Target, a DUF4258 domain-containing protein: MVLRDQLDIRVHAAQRMLERNISVDDVLVVLNTGATIEEYPDDTPYPSRLTLGWVAERPVHVVWATAVTGRIVVITVYEPDSEEWDNTFRRRRT

Starting antibody Fv: VH: QVQLQESGPGLVKPSQTLSLTCSFSGFSLSTEGIGVGWIRQPSGKGLEWLAHIEYDDRKSYNPSLKSRLTISKDTSKNQVSLKITSVTAADTAVYFCARLANDEIAFASWGQGTLVTVSS VL: DIQMTQSTSSLSASVGDRVTITCRASQSISKFFNWYQQKPGKAVKLLIYWASNLRSGVPSRFSGSGSGTDYTLTISSLQQEDFATYFCQQHDSSPLTFGQGTKLEIK

Computed backbone of the complex, before any changes:
Amino acid sequence: MVLRDQLDIRVHAAQRMLERNISVDDVLVVLNTGATIEEYPDDTPYPSRLTLGWVAERPVHVVWATAVTGRIVVITVYEPDSEEWDNTFRRRRT
Amino acid sequence: QVQLQESGPGLVKPSQTLSLTCSFSGFSLSTEGIGVGWIRQPSGKGLEWLAHIEYDDRKSYNPSLKSRLTISKDTSKNQVSLKITSVTAADTAVYFCARLANDEIAFASWGQGTLVTVSS
Amino acid sequence: DIQMTQSTSSLSASVGDRVTITCRASQSISKFFNWYQQKPGKAVKLLIYWASNLRSGVPSRFSGSGSGTDYTLTISSLQQEDFATYFCQQHDSSPLTFGQGTKLEIK
């Protein structure tokens, strides 16, 4: 369960959210109800995850990590490109 | 079937540490998106969230009580424990454990509760 | 802290009535909101999650609605087994908080 006061949204993620009209509420929904589709265990300072969710009919990818404090760091937010991702937005095209 | 059962001491003296155990079946804390939380209810009063712990060991505490609370899990035994230090009469309540499910963002299944009385 | 207020602590109604229970949050919670049912001697039961989603196994006479600060639980045709206390709960922000409850009494 990810709560609003636990979010630490990085400046890059906030800029992308503004550009794409993705609210903090939308990010909370994605983080709580979405599916983890990739994991990045070697990321620093913390291992990170890629989660797929939906803002209405729009696919949204959130890259995030859990800090040692228990806070949720939102590293980036984007709408996946259909040229890079398959039609489910869960797998990269090769 | 999902089942949760609380166990505790029934009676605790003031200033002592209250230890509670939630034993559950029908789900695992190793499952992504699953957690267990503790909620209490003083007699004739409302519900108060205390803490919860999730499958990835992330812990959340009620800030008003955080200095007195410790939550932990034993995934292999299907158990979650809560300790409350320095108890007073204000800690007298029925204590519930409940399964937290991310897809509902809710305490989806509850135990029946265990009464703890703090008294000299 | 987000205070959840159920303005009615006790409500009497007859079997077959349409009943509405209200809950107000002290600030907008954007539908991060649940309804629970508590009966004496039984485990607490989740009824509605995300303000309006009926949990599987809950009778269709129950429905939830609302947004922002104002939320409602509706029982379209009250049944004998609906005699219980109903609690609202927000999951927008820590601490998670509950309303004080509305006791529904038959008759």
């Amino acid at each position: 369960m990810v709560l609003r006061d636990q979010l630490d949204i990085r400046v890059h993620a906030a800029q992308r959210m503004l550009e794409r009209n993705i609210s903090v509420d939308d990010v909370l929904v994605v983080l709580n109800t979405g599916a983890t589709i990739e994991e990045y265990p070697d990321d620093t300072p913390y291992p990170s995850r890629l989660t797929l969710g939906w803002v209405a009919e729009r696919p949204v990818h959130v890259v995030w990590a859990t800090a040692v404090t228990g806070r949720i760091v939102v590293i980036t937010v984007y709408e996946p490109d259909s040229e890079e991702w398959d039609n489910t937005f869960r797998r990269r095209r090769t | 079937q999902v089942q949760l059962q609380e166990s505790g001491p029934g009676l605790v003296k003031p200033s002592q540490t209250l230890s509670l155990t939630c034993s559950f079946s029908g789900f695992s804390l190793s499952t992504e998106g699953i957690g267990v939380g503790w909620i209490r209810q003083p007699s004739g009063k409302g519900l108060e969230w205390l803490a919860h712990i999730e499958y990835d060991d992330r812990k959340s505490y009620n800030p008003s009580l955080k200095s007195r609370l410790t939550i932990s899990k034993d995934t292999s035994k299907n158990q979650v424990s809560l300790k409350i230090t320095s108890v007073t009469a204000a800690d007298t309540a029925v204590y519930f454990c409940a399964r937290l499910a991310n897809d509902e963002i809710a305490f989806a299944s509850w135990g029946q509760g265990t009464l703890v009385t703090v008294s000299s | 802290d987000i205070q959840m207020t159920q303005s009615t602590s006790s409500l009497s109604a007859s079997v077959g009535d349409r009943v509405t229970i209200t809950c107000r949050a002290s600030q907008s919670i954007s539908k991060f909101f649940n309804w629970y049912q508590q009966k004496p001697g039984k485990a607490v039961k989740l009824l509605i999650y995300w303000a309006s989603n009926l949990r599987s196994g809950v009778p269709s006479r129950f429905s939830g609605s609302g947004s922002g600060t104002d939320y409602t639980l509706t029982i379209s045709s009250l049944q004998q087994e609906d005699f219980a206390t109903y609690f609202c709960q927000q999951h927008d922000s820590s601490p998670l908080t509950f309303g004080q409850g509305t006791k529904l009494e038959i008759k």

The site comprised the target's N-terminal loop (M1 to L3), helical residues R4 to Q6, a helical patch (D25, L28, V29, N32, T33) and strand residues including T36, R49, T66, G70 and I72. Numbering is sequential along each chain and follows no antibody scheme. All structures and outcomes were computed, and nothing was measured in the laboratory.

The first step combined N to D at heavy-chain position 102 with L to M at light-chain position 96. The asparagine had only grazed target M1, N32 and T33, whereas the leucine had rested against M1 and L3. The variant was predicted to be far less able to bind and was set aside. It could not be placed reliably on the target, and the loss could not be assigned to either mutation.

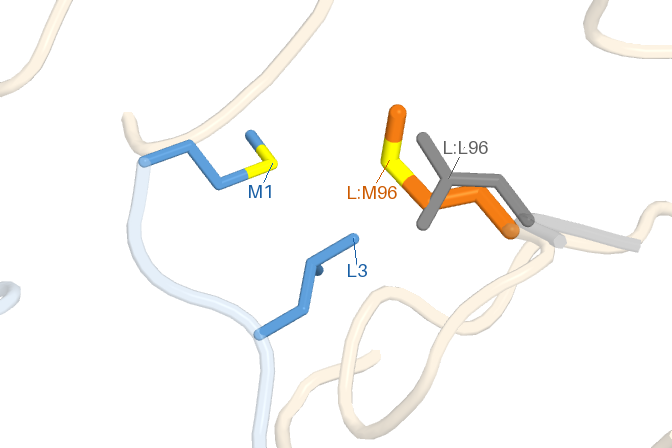
L to M at light-chain position 96, with the old side chain in gray, the new one in orange and target M1 and L3 in blue. Only one of the repeated predictions is pictured each time, with dashes for its possible hydrogen bonds; the text follows the consensus of the predictions, so the two can differ.

The second step was R to M at heavy-chain position 58. The arginine had hydrogen-bonded to target Q6 and the M1 backbone while lying against T66, G70 and I72. The modelled interaction was much weaker than that of the running best, and no dependable arrangement emerged. Methionine is long but lacks arginine's hydrogen-bond donors, which probably mattered here.

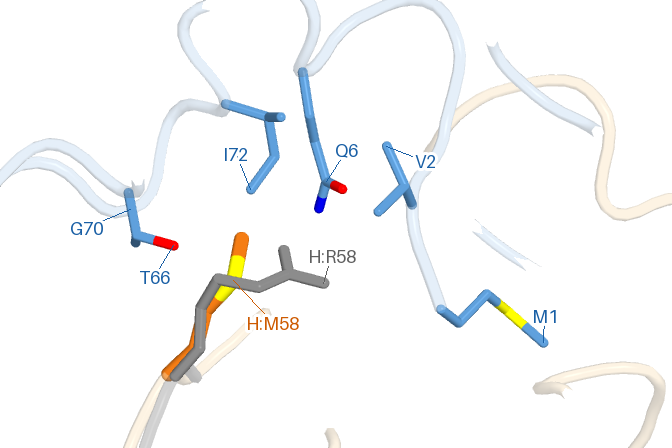
R to M at heavy-chain position 58, overlaid on the earlier pose, with target M1, Q6, T66, G70 and I72.

The third step, L to I at light-chain position 96, altered only the leucine that met target M1 and L3. The complex was expected to hold together far less tightly than the running best, and its geometry was uncertain. Since isoleucine has the same size but branches nearer the backbone, the position seemed to require a particular shape.

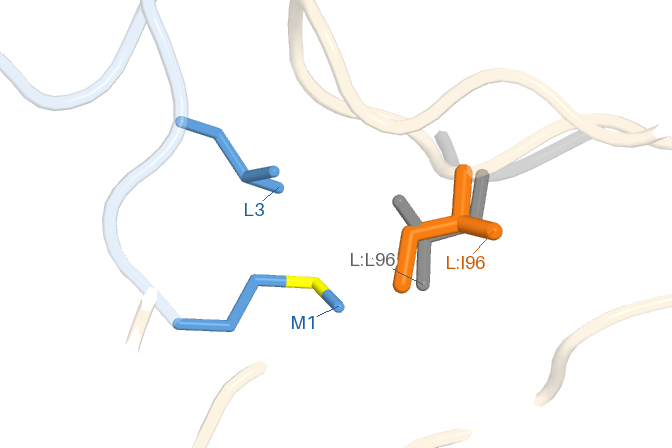
L to I at light-chain position 96, overlaid on the earlier pose, with target M1 and L3.

The fourth step was F to E at light-chain position 32, where the ring had covered target D25, L28 and V29. The computed consequence was a large loss in binding, with no trustworthy pose. Glutamate presumably left the nonpolar patch poorly covered, and its charge may also have been unwelcome beside target D25.

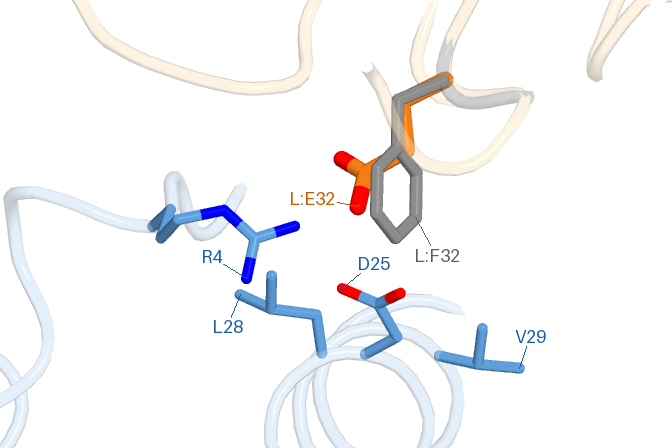
F to E at light-chain position 32, overlaid on the earlier pose, with target R4, D25, L28 and V29.

The fifth step was D to Y at light-chain position 92. The aspartate had lain against target R4, forming a salt bridge and a backbone-to-backbone hydrogen bond, but sat near the similarly charged target D25. Predicted binding was greatly improved, and the variant became the running best. Tyrosine kept the backbone bond, packed against target R4, D25 and L28, and hydrogen-bonded to D25. Relief of repulsion and broader packing apparently outweighed the lost salt bridge. Elsewhere, hydrogen bonds appeared from light-chain S93 to target D5 and from heavy-chain R58 to the target G70 backbone, while heavy-chain E32 lost its bond to target T36.

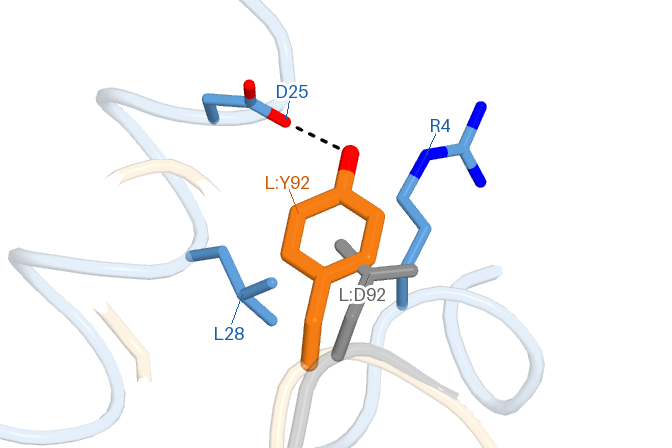
D to Y at light-chain position 92, with target R4, D25 and L28.

The sixth step, L to S at light-chain position 96, again replaced the leucine beside target M1 and L3. The antibody was predicted to be much less able to bind, and its placement was unresolved. A small polar side chain probably could not reproduce leucine's fit against two nonpolar partners.

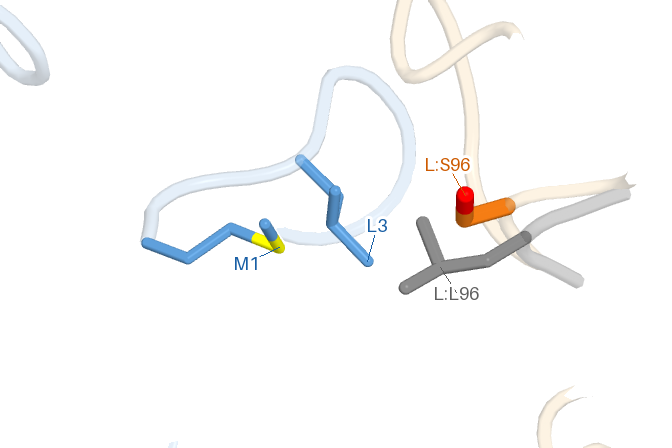
L to S at light-chain position 96, overlaid on the earlier pose, with target M1 and L3.

The seventh step paired E to L at heavy-chain position 54 with F to L at light-chain position 33. The glutamate had hydrogen-bonded to the target M1 backbone, and the phenylalanine had made no lasting target contact. The modelled interaction was far weaker than that of the running best and yielded no reliable structure. Leucine's side chain cannot supply that bond, but the light-chain mutation might also have disturbed its own loop.

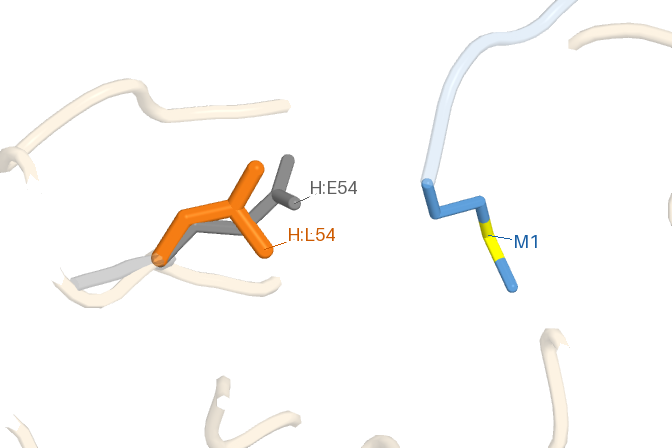
E to L at heavy-chain position 54, overlaid on the earlier pose, with target M1.

The eighth step joined D to K at heavy-chain position 103 with H to V at light-chain position 91. The aspartate had no persistent target partner, while the histidine had rested on target M1. The variant was expected to bind more tightly and became the running best. Valine still met target M1, and lysine only brushed N32 and T33. Heavy-chain E32 regained hydrogen bonding to target T36 and heavy-chain E54 packed against M1, although heavy-chain R58 lost its bond to G70. Nonpolar valine may have suited the methionine better, but neither mutation was tested alone.

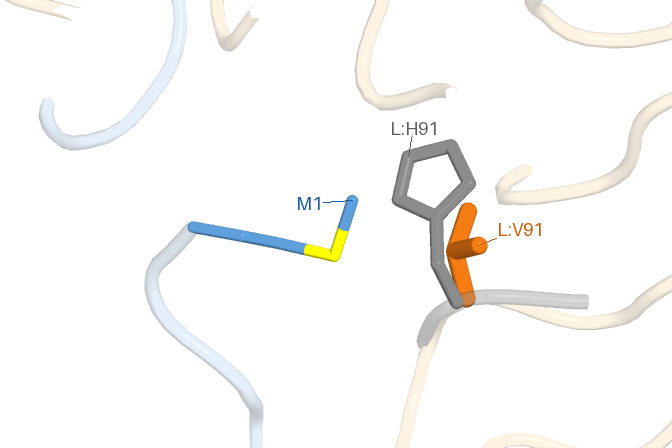
H to V at light-chain position 91, with target M1.

The ninth step combined D to Q at heavy-chain position 56 with Y to D at light-chain position 92. The heavy-chain aspartate had formed a salt bridge with target R49, and the tyrosine had engaged R4, D25 and L28. The computed result was a loss in binding, so neither was kept. Glutamine offered target R49 only a hydrogen bond, while the restored aspartate recovered its salt bridge to R4 but gave up D25 and L28. This agreed with the fifth step, though both mutations may have contributed.

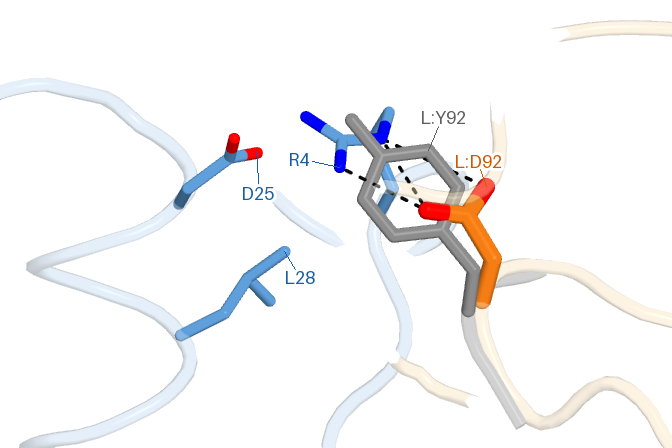
Y to D at light-chain position 92, with target R4, D25 and L28.

The tenth step made two heavy-chain mutations, L to I at position 100 and N to H at position 102. The leucine had touched target M1, and the asparagine by now bonded to the M1 backbone and lay against N32. Predicted binding improved, and both were carried forward. Those contacts persisted, and histidine added packing against target M1, although heavy-chain E54 lost its own. The ring may have enclosed the methionine more fully, but its share could not be separated from isoleucine's.

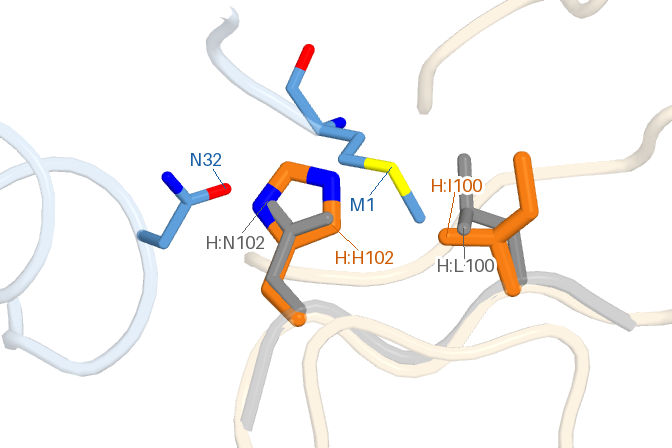
L to I at heavy-chain position 100 and N to H at position 102, with target M1 and N32.

The eleventh step introduced I to L at heavy-chain position 105 and A to M at position 106. The isoleucine had spanned target M1, N32 and T33, whereas the alanine had scarcely reached M1. The variant was predicted to be less able to bind than the running best. The new methionine packed against target M1, but leucine merely grazed it, and heavy-chain I100 and light-chain V91 lost their packing there. Added bulk may have displaced these neighbours, or leucine may have fitted the helix poorly.

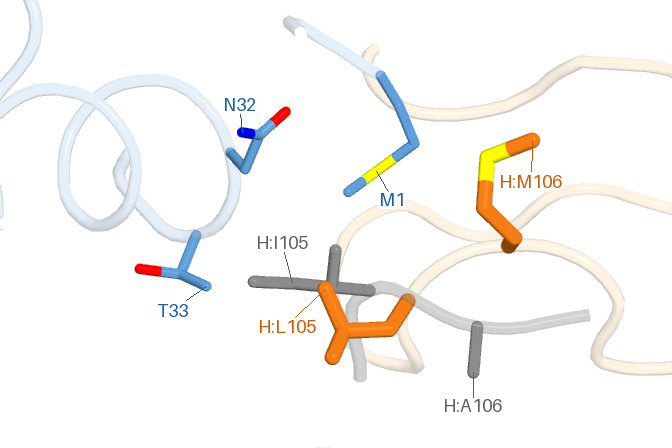
I to L at heavy-chain position 105 and A to M at position 106, with target M1, N32 and T33.

The twelfth step was F to P at light-chain position 32, whose ring had lain over target L28 and V29. The modelled interaction was much weaker than that of the running best. Proline made no sustained target contact. As with glutamate, uncovering the nonpolar patch was the likely cost, and proline may also have distorted the loop.

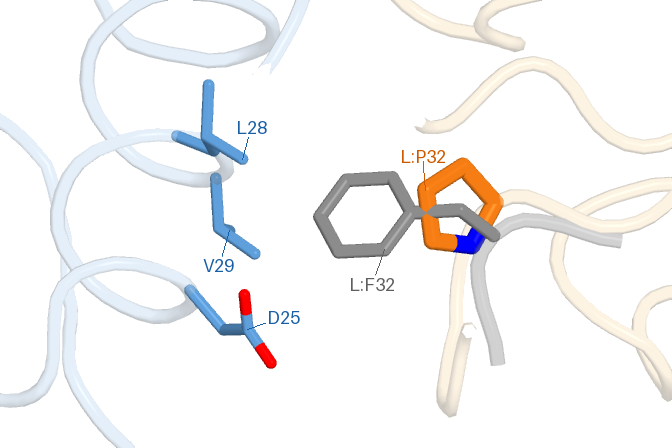
F to P at light-chain position 32, with target D25, L28 and V29.

The thirteenth step paired Y to R at heavy-chain position 55 with Y to H at light-chain position 92. The former tyrosine had hydrogen-bonded to target R49, and the latter had contacted R4, D25 and L28. The complex was expected to be less tight than the running best. Arginine found no stable partner, perhaps because target R49 repelled it. Histidine retained the hydrogen bonds and the contact with target R4, but no longer packed against D25 or L28. Either change could explain the decline.

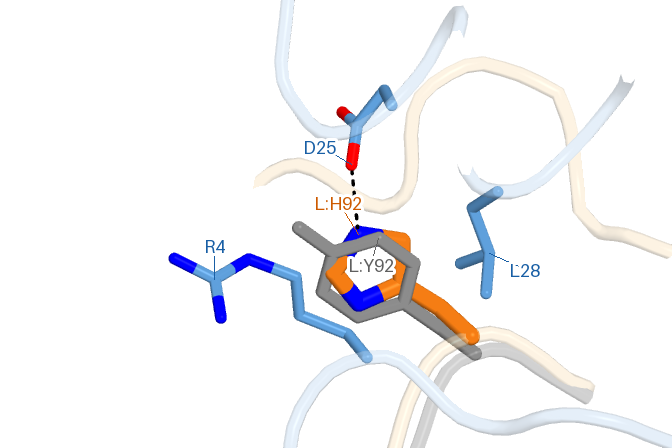
Y to H at light-chain position 92, with target R4, D25 and L28.

The fourteenth step combined Y to W at heavy-chain position 55 with R to K at position 58. The tyrosine had bonded to target R49, and the arginine to Q6 and the M1 backbone while touching T66 and I72. The computed effect was a loss in binding. Tryptophan lay against target R49 without a hydrogen bond, and lysine kept arginine's bonds but lost T66. Heavy-chain E32 and H102 also lost bonds to the target backbone, suggesting that even these conservative mutations together shifted the fit.

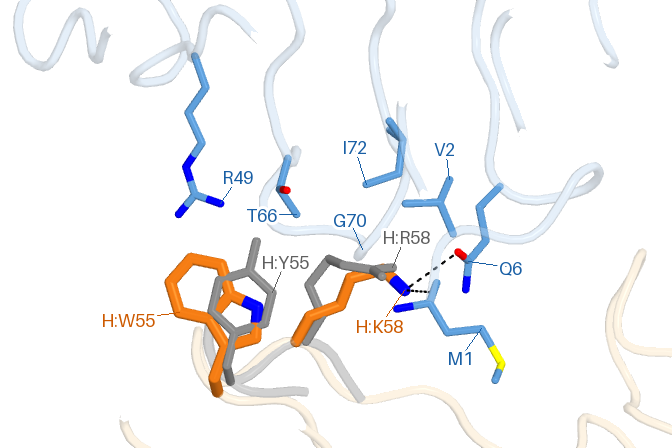
Y to W at heavy-chain position 55 and R to K at position 58, with target M1, Q6, R49, T66 and I72.

The fifteenth step made two light-chain mutations, F to V at position 32 and S to H at position 94. The phenylalanine had covered target L28 and V29, and the serine's backbone had bonded to D5. Predicted binding was severely impaired relative to the running best. Valine hardly reached target L28. Histidine added a hydrogen bond to target D5 and packed against L3, D5 and Q6, but heavy-chain R58 and S60 lost their bonds to Q6. The missing phenylalanine ring, crowding near Q6, or both probably outweighed the added contacts.

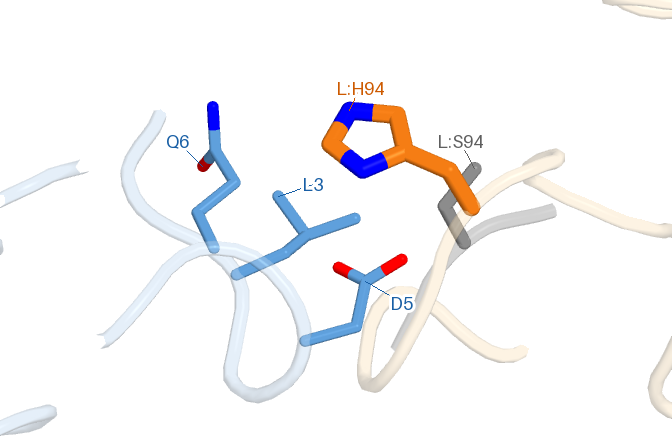
S to H at light-chain position 94, with target L3, D5 and Q6.

The best design overall came from the tenth step and was predicted to bind far better than the start. It carried heavy-chain I100, H102 and K103 with light-chain V91 and Y92.

Its sequence: VH: QVQLQESGPGLVKPSQTLSLTCSFSGFSLSTEGIGVGWIRQPSGKGLEWLAHIEYDDRKSYNPSLKSRLTISKDTSKNQVSLKITSVTAADTAVYFCARIAHKEIAFASWGQGTLVTVSS VL: DIQMTQSTSSLSASVGDRVTITCRASQSISKFFNWYQQKPGKAVKLLIYWASNLRSGVPSRFSGSGSGTDYTLTISSLQQEDFATYFCQQVYSSPLTFGQGTKLEIK

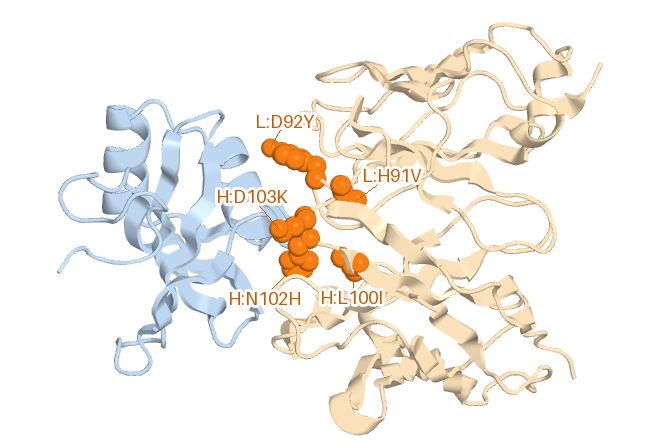
The whole final complex, with the target in pale blue, the binder in pale orange and side chains that differ from the start as orange spheres.

The predictions favoured a binder that fitted closely around target M1, using heavy-chain I100, H102 and I105 and light-chain V91 and L96. Shape appeared to matter as much as nonpolar character, since even isoleucine could not replace light-chain L96. On the target's helical patch they favoured large aromatic side chains, with light-chain F32 over L28 and V29, and light-chain Y92 packing against R4 and L28 and bonding to D25. The favoured polar contacts came from heavy-chain E54 and R58 at the target M1 backbone, R58 and S60 at target Q6, and Y55 and D56 at target R49, although only R58 among these was mutated alone. The predictions argued against acidic side chains near target D25, smaller replacements for the aromatic rings, and extra bulk that gained a local contact while its neighbours lost theirs.